# Side-chain swaps in an antibody Fv against RimP

Our target is ribosome maturation factor RimP from Actinomycetes.

Target sequence, whose residues take no prefix: MADVTRKRILAVLEPVLAEAGYDLEELKVSQAGRRTLVRVLVDRDAGVDLDAIASVSRVLSKALDKSEADDGPFATNSYTLEVSSPGVDRPLTLPRHWRRNVGRLVSVRLSDATVTARIHAADDENVELELSDGTRRVAYGDLGPGRVQLEFSRSASKERQE

Starting Fv, with heavy (H:) and light (L:) chains each numbered sequentially: VH: EVQLVQSGAEVKKPGSSVKVSCKASGGSFSDHIISWVRQAPGQGLEWMGGIIPYFGAANYAQKFQGRVTITADESTSTAYMELSSLRSEDTAVYYCARGDKEPDLLGSWGQGTLVTVSS VL: NFMLTQPHSVSESPGKTVTISCTRSSGSIGDSAIYWYQQRPGSAPTTVIYRDDKRPSGVPDRFSGSIDSSSNSASLTISGLKTEDEADYYCQSYDSSFKSRVFGGGTKLTVL

Structure prediction before any mutation:
Amino acid sequence: MADVTRKRILAVLEPVLAEAGYDLEELKVSQAGRRTLVRVLVDRDAGVDLDAIASVSRVLSKALDKSEADDGPFATNSYTLEVSSPGVDRPLTLPRHWRRNVGRLVSVRLSDATVTARIHAADDENVELELSDGTRRVAYGDLGPGRVQLEFSRSASKERQE
Amino acid sequence: EVQLVQSGAEVKKPGSSVKVSCKASGGSFSDHIISWVRQAPGQGLEWMGGIIPYFGAANYAQKFQGRVTITADESTSTAYMELSSLRSEDTAVYYCARGDKEPDLLGSWGQGTLVTVSS
Amino acid sequence: NFMLTQPHSVSESPGKTVTISCTRSSGSIGDSAIYWYQQRPGSAPTTVIYRDDKRPSGVPDRFSGSIDSSSNSASLTISGLKTEDEADYYCQSYDSSFKSRVFGGGTKLTVL
């Protein structure tokens, strides 16, 4: 029953997000009494700010409302929609996650060792990591999940000092 | 009920481009998926891509990526599909369609626009 | 993209029942909703079934849809065939991997 409801909600949300230019990163559906809580995690290559979240929330709400008219996914009209974007703590597990974090410092398991490396580049098949012994091209199948590391200071360009 | 009215038939030469319009009336426009679907003579339906006018970004079928541009103008409630580098195989009726209660449902269709590509 | 395969044509007599199949090539038929469209000659398609088995307002109850997971297919069934049912019929689904809509090849229904 919960799986059927989630599947119907996904069928509404996924195509709308695709046409709006977003990836659906996670969908969680839970019950709180007679209210269904729908939590949607969205992302895109250009990033997601508060205005983007508001715009996405508006369109997703309208799509869900239209689907509720007769036999929608909530059995009634009782739902709450929460839209958010991932933070830096989210593991990098898909090629698009790595692409979105080019230039960031990441902790990742390679073979039997965990390394800290800067993401130099990423494409659909490989990532290039700046390791202590040089830049190395690694296929995603050879990577464990990456975790973006906090950097307490970023260098400011000295050329901007005028 | 929304009505979708498309621009008239066109005859084009190979290598040129065509831009078909789709004007919506009698219903909402900006927050619905507007899709473009083509049908070559005697053939089936083929989805080309779509747009949500509010967002302005288009999503394209892989086959048409790089040749098709889908846009929308909210002020006139009009969507556009432009297909470039035309070939004789592009001869088809081009439909616009609007999503309805469900995003995947093509609930309302324009009357179709015949584009003929001949030398 | 996965493919949706339909028979090229079907025919049956008025008053009889016909079933049009729509078989998905990869992945499960149940992964996405199935929609069915009717297209009469010279006209744009219109919806006869949405979300597997639902009829829009105005579509006769002799039109029905079903899903068969064992054959990985959907079916449109038209009972009590009438001559005005003679048309092309298309199934359609959503491919989440390619973020695209996929149509079946279409089935020409002839009512003899």

Every structure and outcome here comes from a computer prediction, with nothing measured in a lab.

## The heavy-chain loops and the target helices

We begin with H:H32Y, L:D31R and L:I34V together, and predicted binding is about unchanged. H:Y32 still rests against target K66 but loses the histidine's hydrogen bond, while neighbouring H:D31 gains a backbone hydrogen bond to K66, perhaps compensating. Neither light-chain position holds a steady contact, before or after. The start remains our parent sequence, the best design so far.

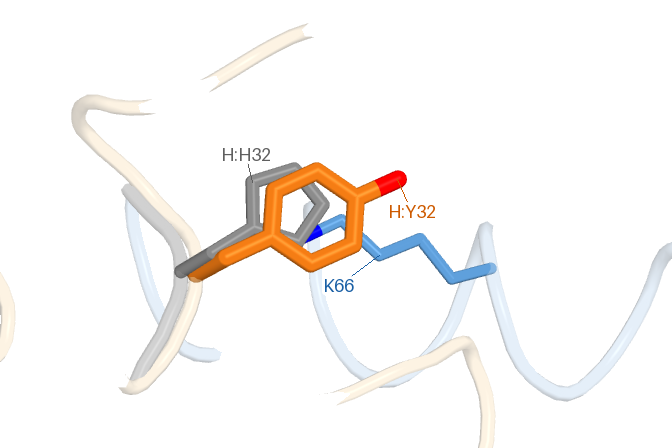
H:H32Y with target K66, showing the old side chain in gray, the new one in orange and the target in blue. The close-ups each come from a single predicted structure, whose polar contacts are dashed; the text goes by what most predictions agree on, which may be fewer bonds.

Now take H:A57F, which is predicted to bind better. In CDR-H2, alanine only grazes target E19 and A20, whereas phenylalanine lies against A20 and G21. Those small residues leave the end of a helix accessible, and engaging it probably explains the gain. We carry H:F57 forward.

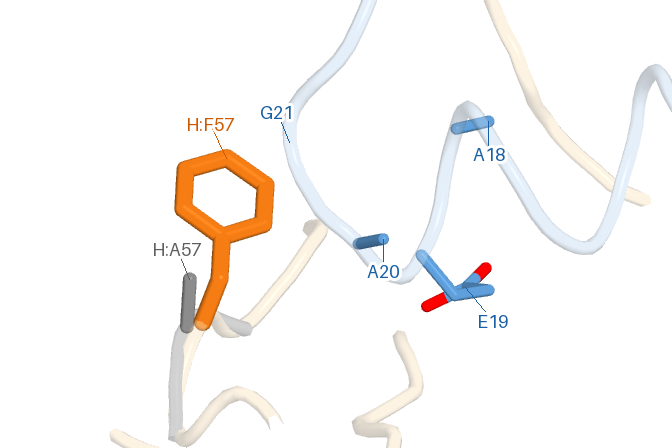
H:A57F with target A18, E19, A20 and G21.

The next mutant combines H:H32W, H:I52Y and L:Y94H, and it is a far poorer predicted binder. In the parent sequence, H:H32 hydrogen-bonds to target K66, H:I52 sits against V16 and E19, and L:Y94 covers P15. The mutant cannot be placed reliably, so we have no new contacts to read. Larger rings may crowd the interface, but we cannot blame any one swap.

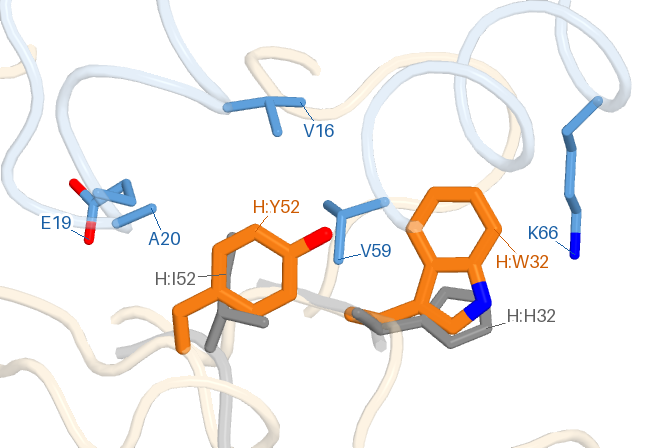
H:I52Y and H:H32W with target V16, E19, A20, V59 and K66.

What about H:D31E, in CDR-H1? The predicted effect is neutral. Aspartate forms salt bridges with target K62 and K66; the longer glutamate pairs with R58 and K62 and touches V59. Exchanging one basic partner for another looks like an even trade, and we keep aspartate.

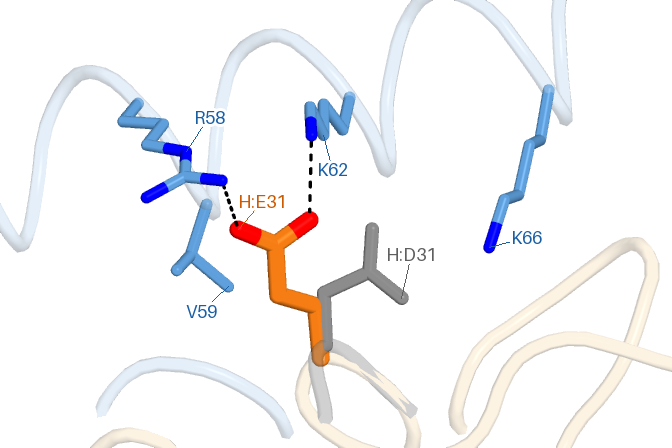
H:D31E with target R58, V59, K62 and K66.

Together, H:F55A, H:K101D and L:S96H are predicted to weaken binding greatly. The parent's H:F55 ring spans target A20, S55, V56 and V59, while the other two positions make only glancing contact. No dependable binding arrangement emerges for the mutant. Losing a ring that bridges two helices is a plausible cause, though the charge reversal or the histidine could contribute.

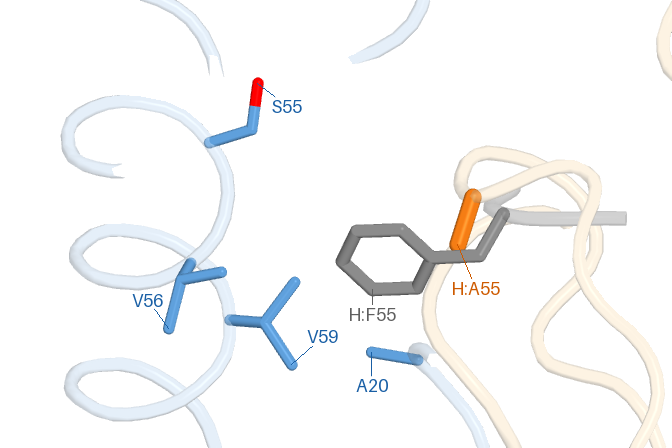
H:F55A with target A20, S55, V56 and V59.

With H:G50V alone, the design underperforms severely in silico. This CDR-H2 glycine only brushes target E19, and with valine the complex is too uncertain to interpret. The contacts do not explain so large a loss; perhaps a branched side chain has no room and displaces the neighbours that hold E19. Glycine stays.

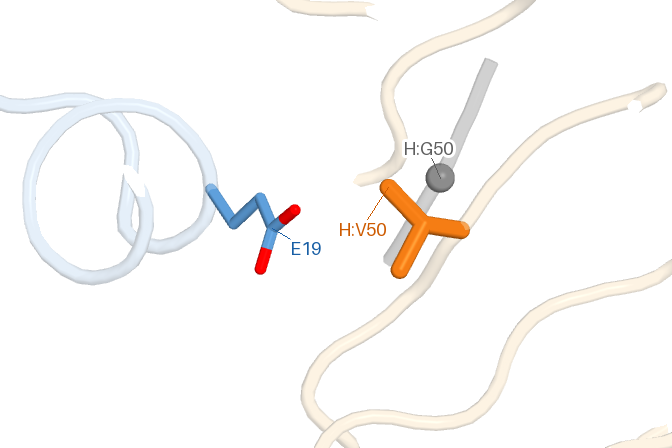
H:G50V with target E19.

## Along the target from K7 to G21

We turn to L:Y94F in CDR-L3, which outperforms the parent sequence in silico. Tyrosine contacts target P15, while phenylalanine reaches E14, P15 and A18. Elsewhere, L:D52 gains a salt bridge to K7, and H:Y54 shifts from S55 to R58. Removing the hydroxyl may let the ring settle more broadly in this particular background. We adopt L:F94.

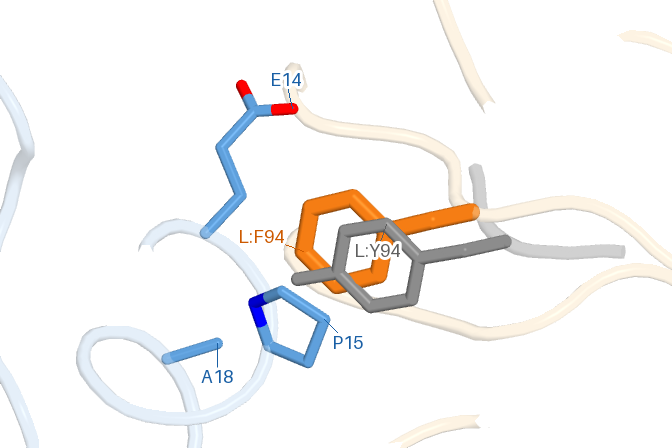
L:Y94F with target E14, P15 and A18.

Next comes H:F57T, and the predicted effect is negative. The ring's contact with target A20 and G21 disappears, and threonine here only skims E19 and A20, much as alanine does. That fits the idea that this position helps when it engages the helix end. The parent sequence stands.

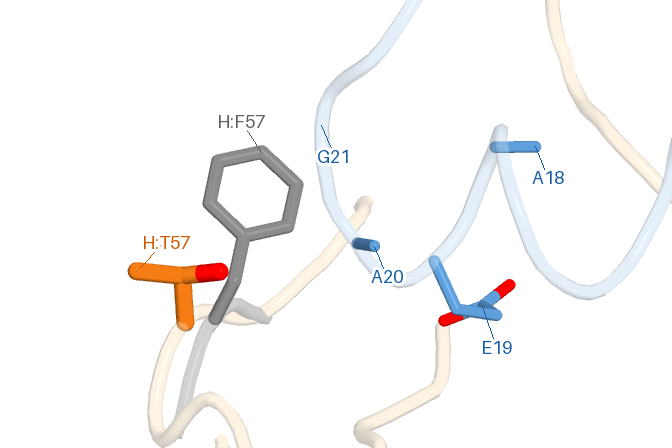
H:F57T with target A18, E19, A20 and G21.

In CDR-L1, L:A33F leaves predicted binding about where it is. Alanine scarcely reaches target K7 and A11, whereas phenylalanine lies across K7, R8 and A11. Other contacts shift too: L:F94 leaves A18, for example, and H:D31 loses a backbone hydrogen bond to K66. Gains and losses may cancel, and this mutant is set aside.

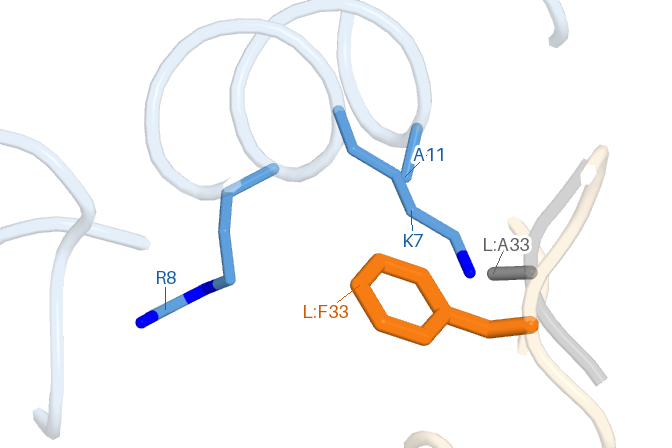
L:A33F with target K7, R8 and A11.

Now combine H:F57T, H:D104S and L:A33F. This mutant is a better predicted binder. H:T57 gives up the ring's packing but this time hydrogen-bonds to the backbone of target A20. In CDR-H3, H:D104 rests on P15, while its serine replacement only grazes A11 and P15. L:F33 again covers K7, R8 and A11, and elsewhere H:I33 gains contact with V16.

Removing a charge beside a nonpolar patch could lower the cost of shedding water. But H:D104S is never tested alone, so the credit belongs to the combination. All three swaps enter the parent sequence.

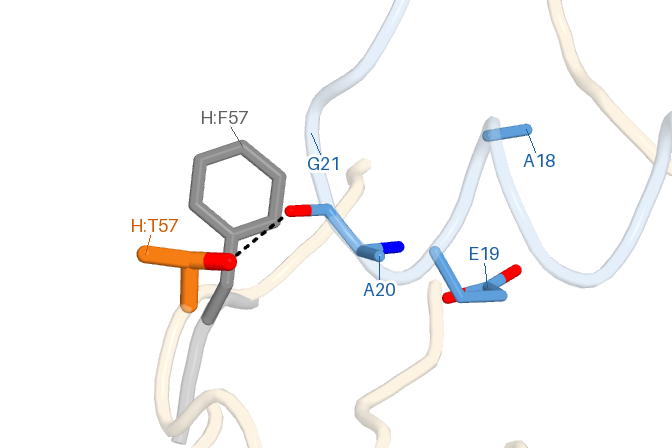
H:F57T in the triple mutant, with target A18, E19, A20 and G21.

From there, L:F33V performs about equally in silico. Valine keeps target A11 but lets go of K7 and R8. Meanwhile, L:Y50 and L:R51 gain hydrogen bonds to D70, and L:R51 loses its salt bridge to D71. The ring's extra reach seems dispensable, although without an improvement we keep L:F33.

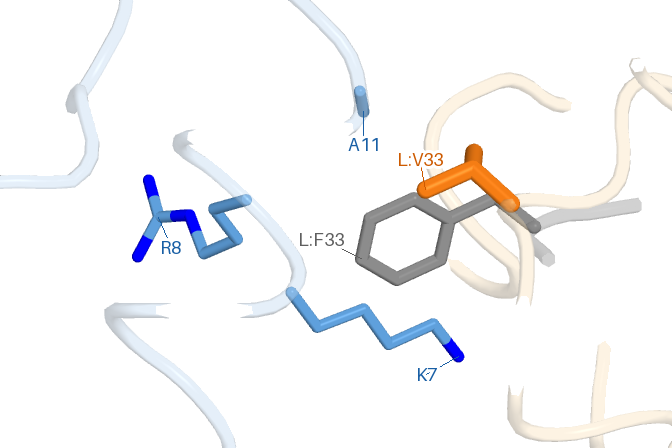
L:F33V with target K7, R8 and A11.

For L:F94Y, the predicted effect is neutral. Both rings now contact target E14 and P15, and neither rests on A18. Phenylalanine's earlier advantage therefore appears to depend on the surrounding sequence. L:F94 remains.

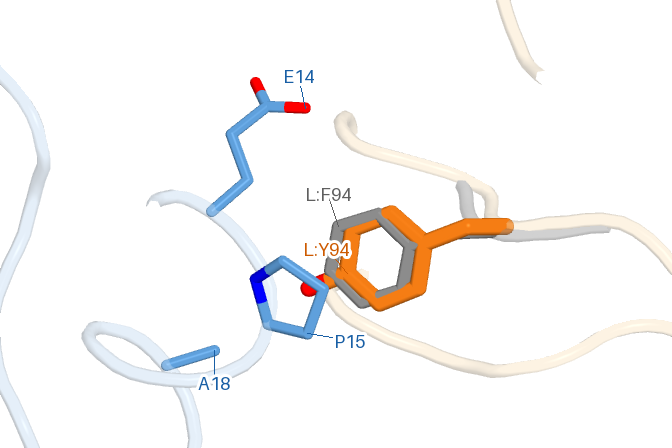
L:F94Y with target E14, P15 and A18.

Shortening a CDR-H2 side chain with H:N59S gives a comparable predicted binder. Serine loses asparagine's packing against target A18 and E19 but preserves the hydrogen bond to E19. That bond may be the useful part, though a salt bridge regained between L:D52 and K7 could also compensate. We retain asparagine.

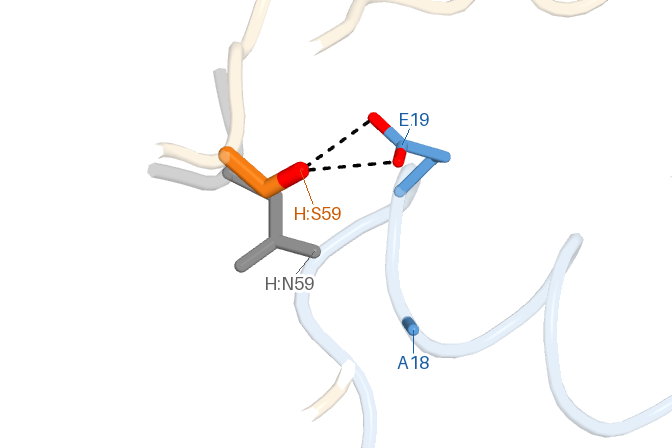
H:N59S with target A18 and E19.

## The nonpolar centre and its charged rim

Consider H:I52V, H:D100Y and L:R51K, a mutant predicted to bind worse. H:V52 keeps target E19 but loses isoleucine's contact with V16, and neighbouring H:I51 loses its backbone hydrogen bond to E19. L:K51 still bonds to the backbone of D71 but lacks arginine's salt bridge there and its packing against R8. At H:100, either residue hardly meets K66. Lost nonpolar contact and lost charge pairing are both plausible causes, and we cannot separate them. None of these swaps is kept.

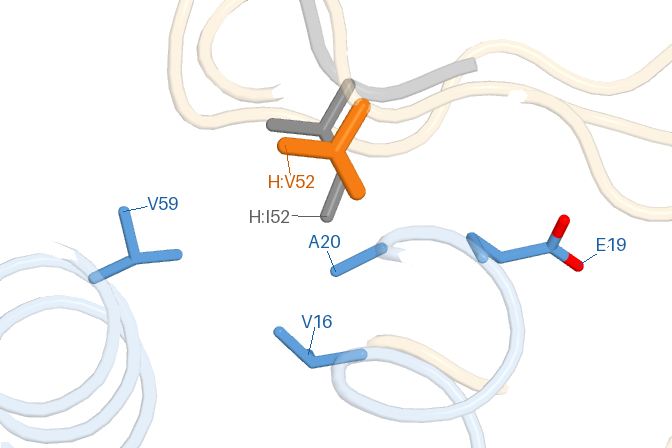
H:I52V with target V16, E19, A20 and V59.

With L:D53N, L:S96R and L:S100T, the design roughly matches the parent sequence in silico. L:R96 forms a salt bridge with target E14, which serine only brushes; the other two positions have no stable contact either way. Elsewhere, L:K54 pairs with D71, while L:K99 loses its hydrogen bond to the backbone of Y22. Exposed salt bridges compete with water, which may explain why the new ones add little. We leave this mutant behind.

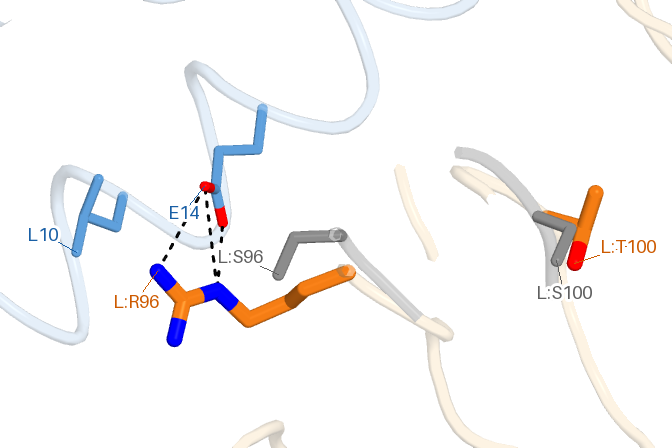
L:S96R and L:S100T with target L10 and E14.

In CDR-H3, H:D100T makes no appreciable difference to predicted binding. Aspartate is only marginally in touch with target K66, and threonine has no consistent partner. This side chain probably contributes little to the interface, and H:D100 stays.

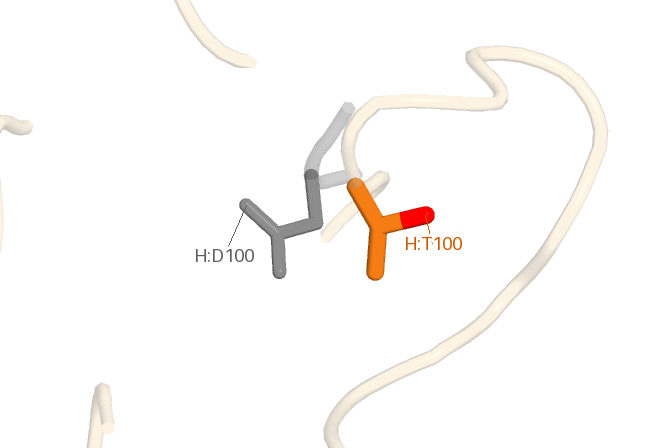
H:D100T, with no target residue close enough to be drawn.

## The whole interface

The best design of the series comes from the H:F57T, H:D104S and L:A33F mutant. Relative to the start, it carries H:A57T, H:D104S, L:A33F and L:Y94F. It is predicted to bind far better than the start, and its interface is modelled with confidence.

Its sequence: VH: EVQLVQSGAEVKKPGSSVKVSCKASGGSFSDHIISWVRQAPGQGLEWMGGIIPYFGTANYAQKFQGRVTITADESTSTAYMELSSLRSEDTAVYYCARGDKEPSLLGSWGQGTLVTVSS VL: NFMLTQPHSVSESPGKTVTISCTRSSGSIGDSFIYWYQQRPGSAPTTVIYRDDKRPSGVPDRFSGSIDSSSNSASLTISGLKTEDEADYYCQSFDSSFKSRVFGGGTKLTVL

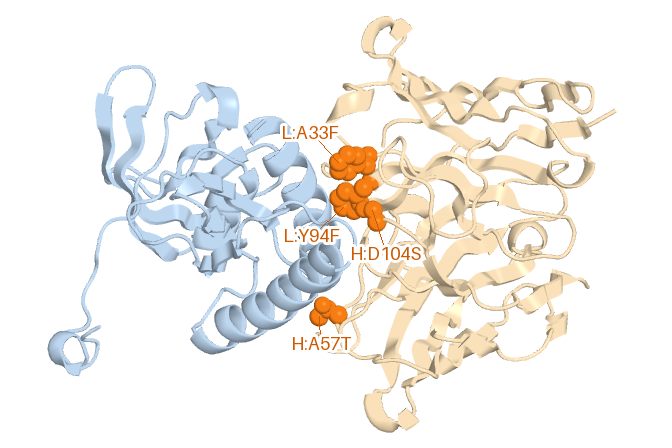
The whole final complex, with the target pale blue, the binder pale orange and side chains that differ from the start as orange spheres.

So what does RimP want from a binder? The predictions favor nonpolar coverage of its helices. H:I33, H:I52 and H:P103 gather around target V16, while the aromatic H:Y54 and H:F55 cover S55 and V59. Target P15 takes a ring at L:94, either phenylalanine or tyrosine in the final background. Beside A11, phenylalanine and valine serve about equally at L:33.

Around that centre, the favored designs supply polar partners. Target E19 receives hydrogen bonds from H:N59 and the H:I51 backbone, plus a salt bridge from L:R101. An acid at H:31 meets K62, and the basic H:K101, L:R51 and L:K99 meet D70, D71 and D23, respectively. H:57 does best when it engages A20, through a ring or, alongside H:S104 and L:F33, through a threonine hydrogen bond.

The predictions favor keeping glycine at H:50, where valine alone is very costly. They also advise caution about resizing H:I52, removing the H:F55 ring or replacing L:R51, although that evidence comes from combined swaps. Extra contacts at the rim do not by themselves ensure better predicted binding, so judge each swap in the sequence that will carry it.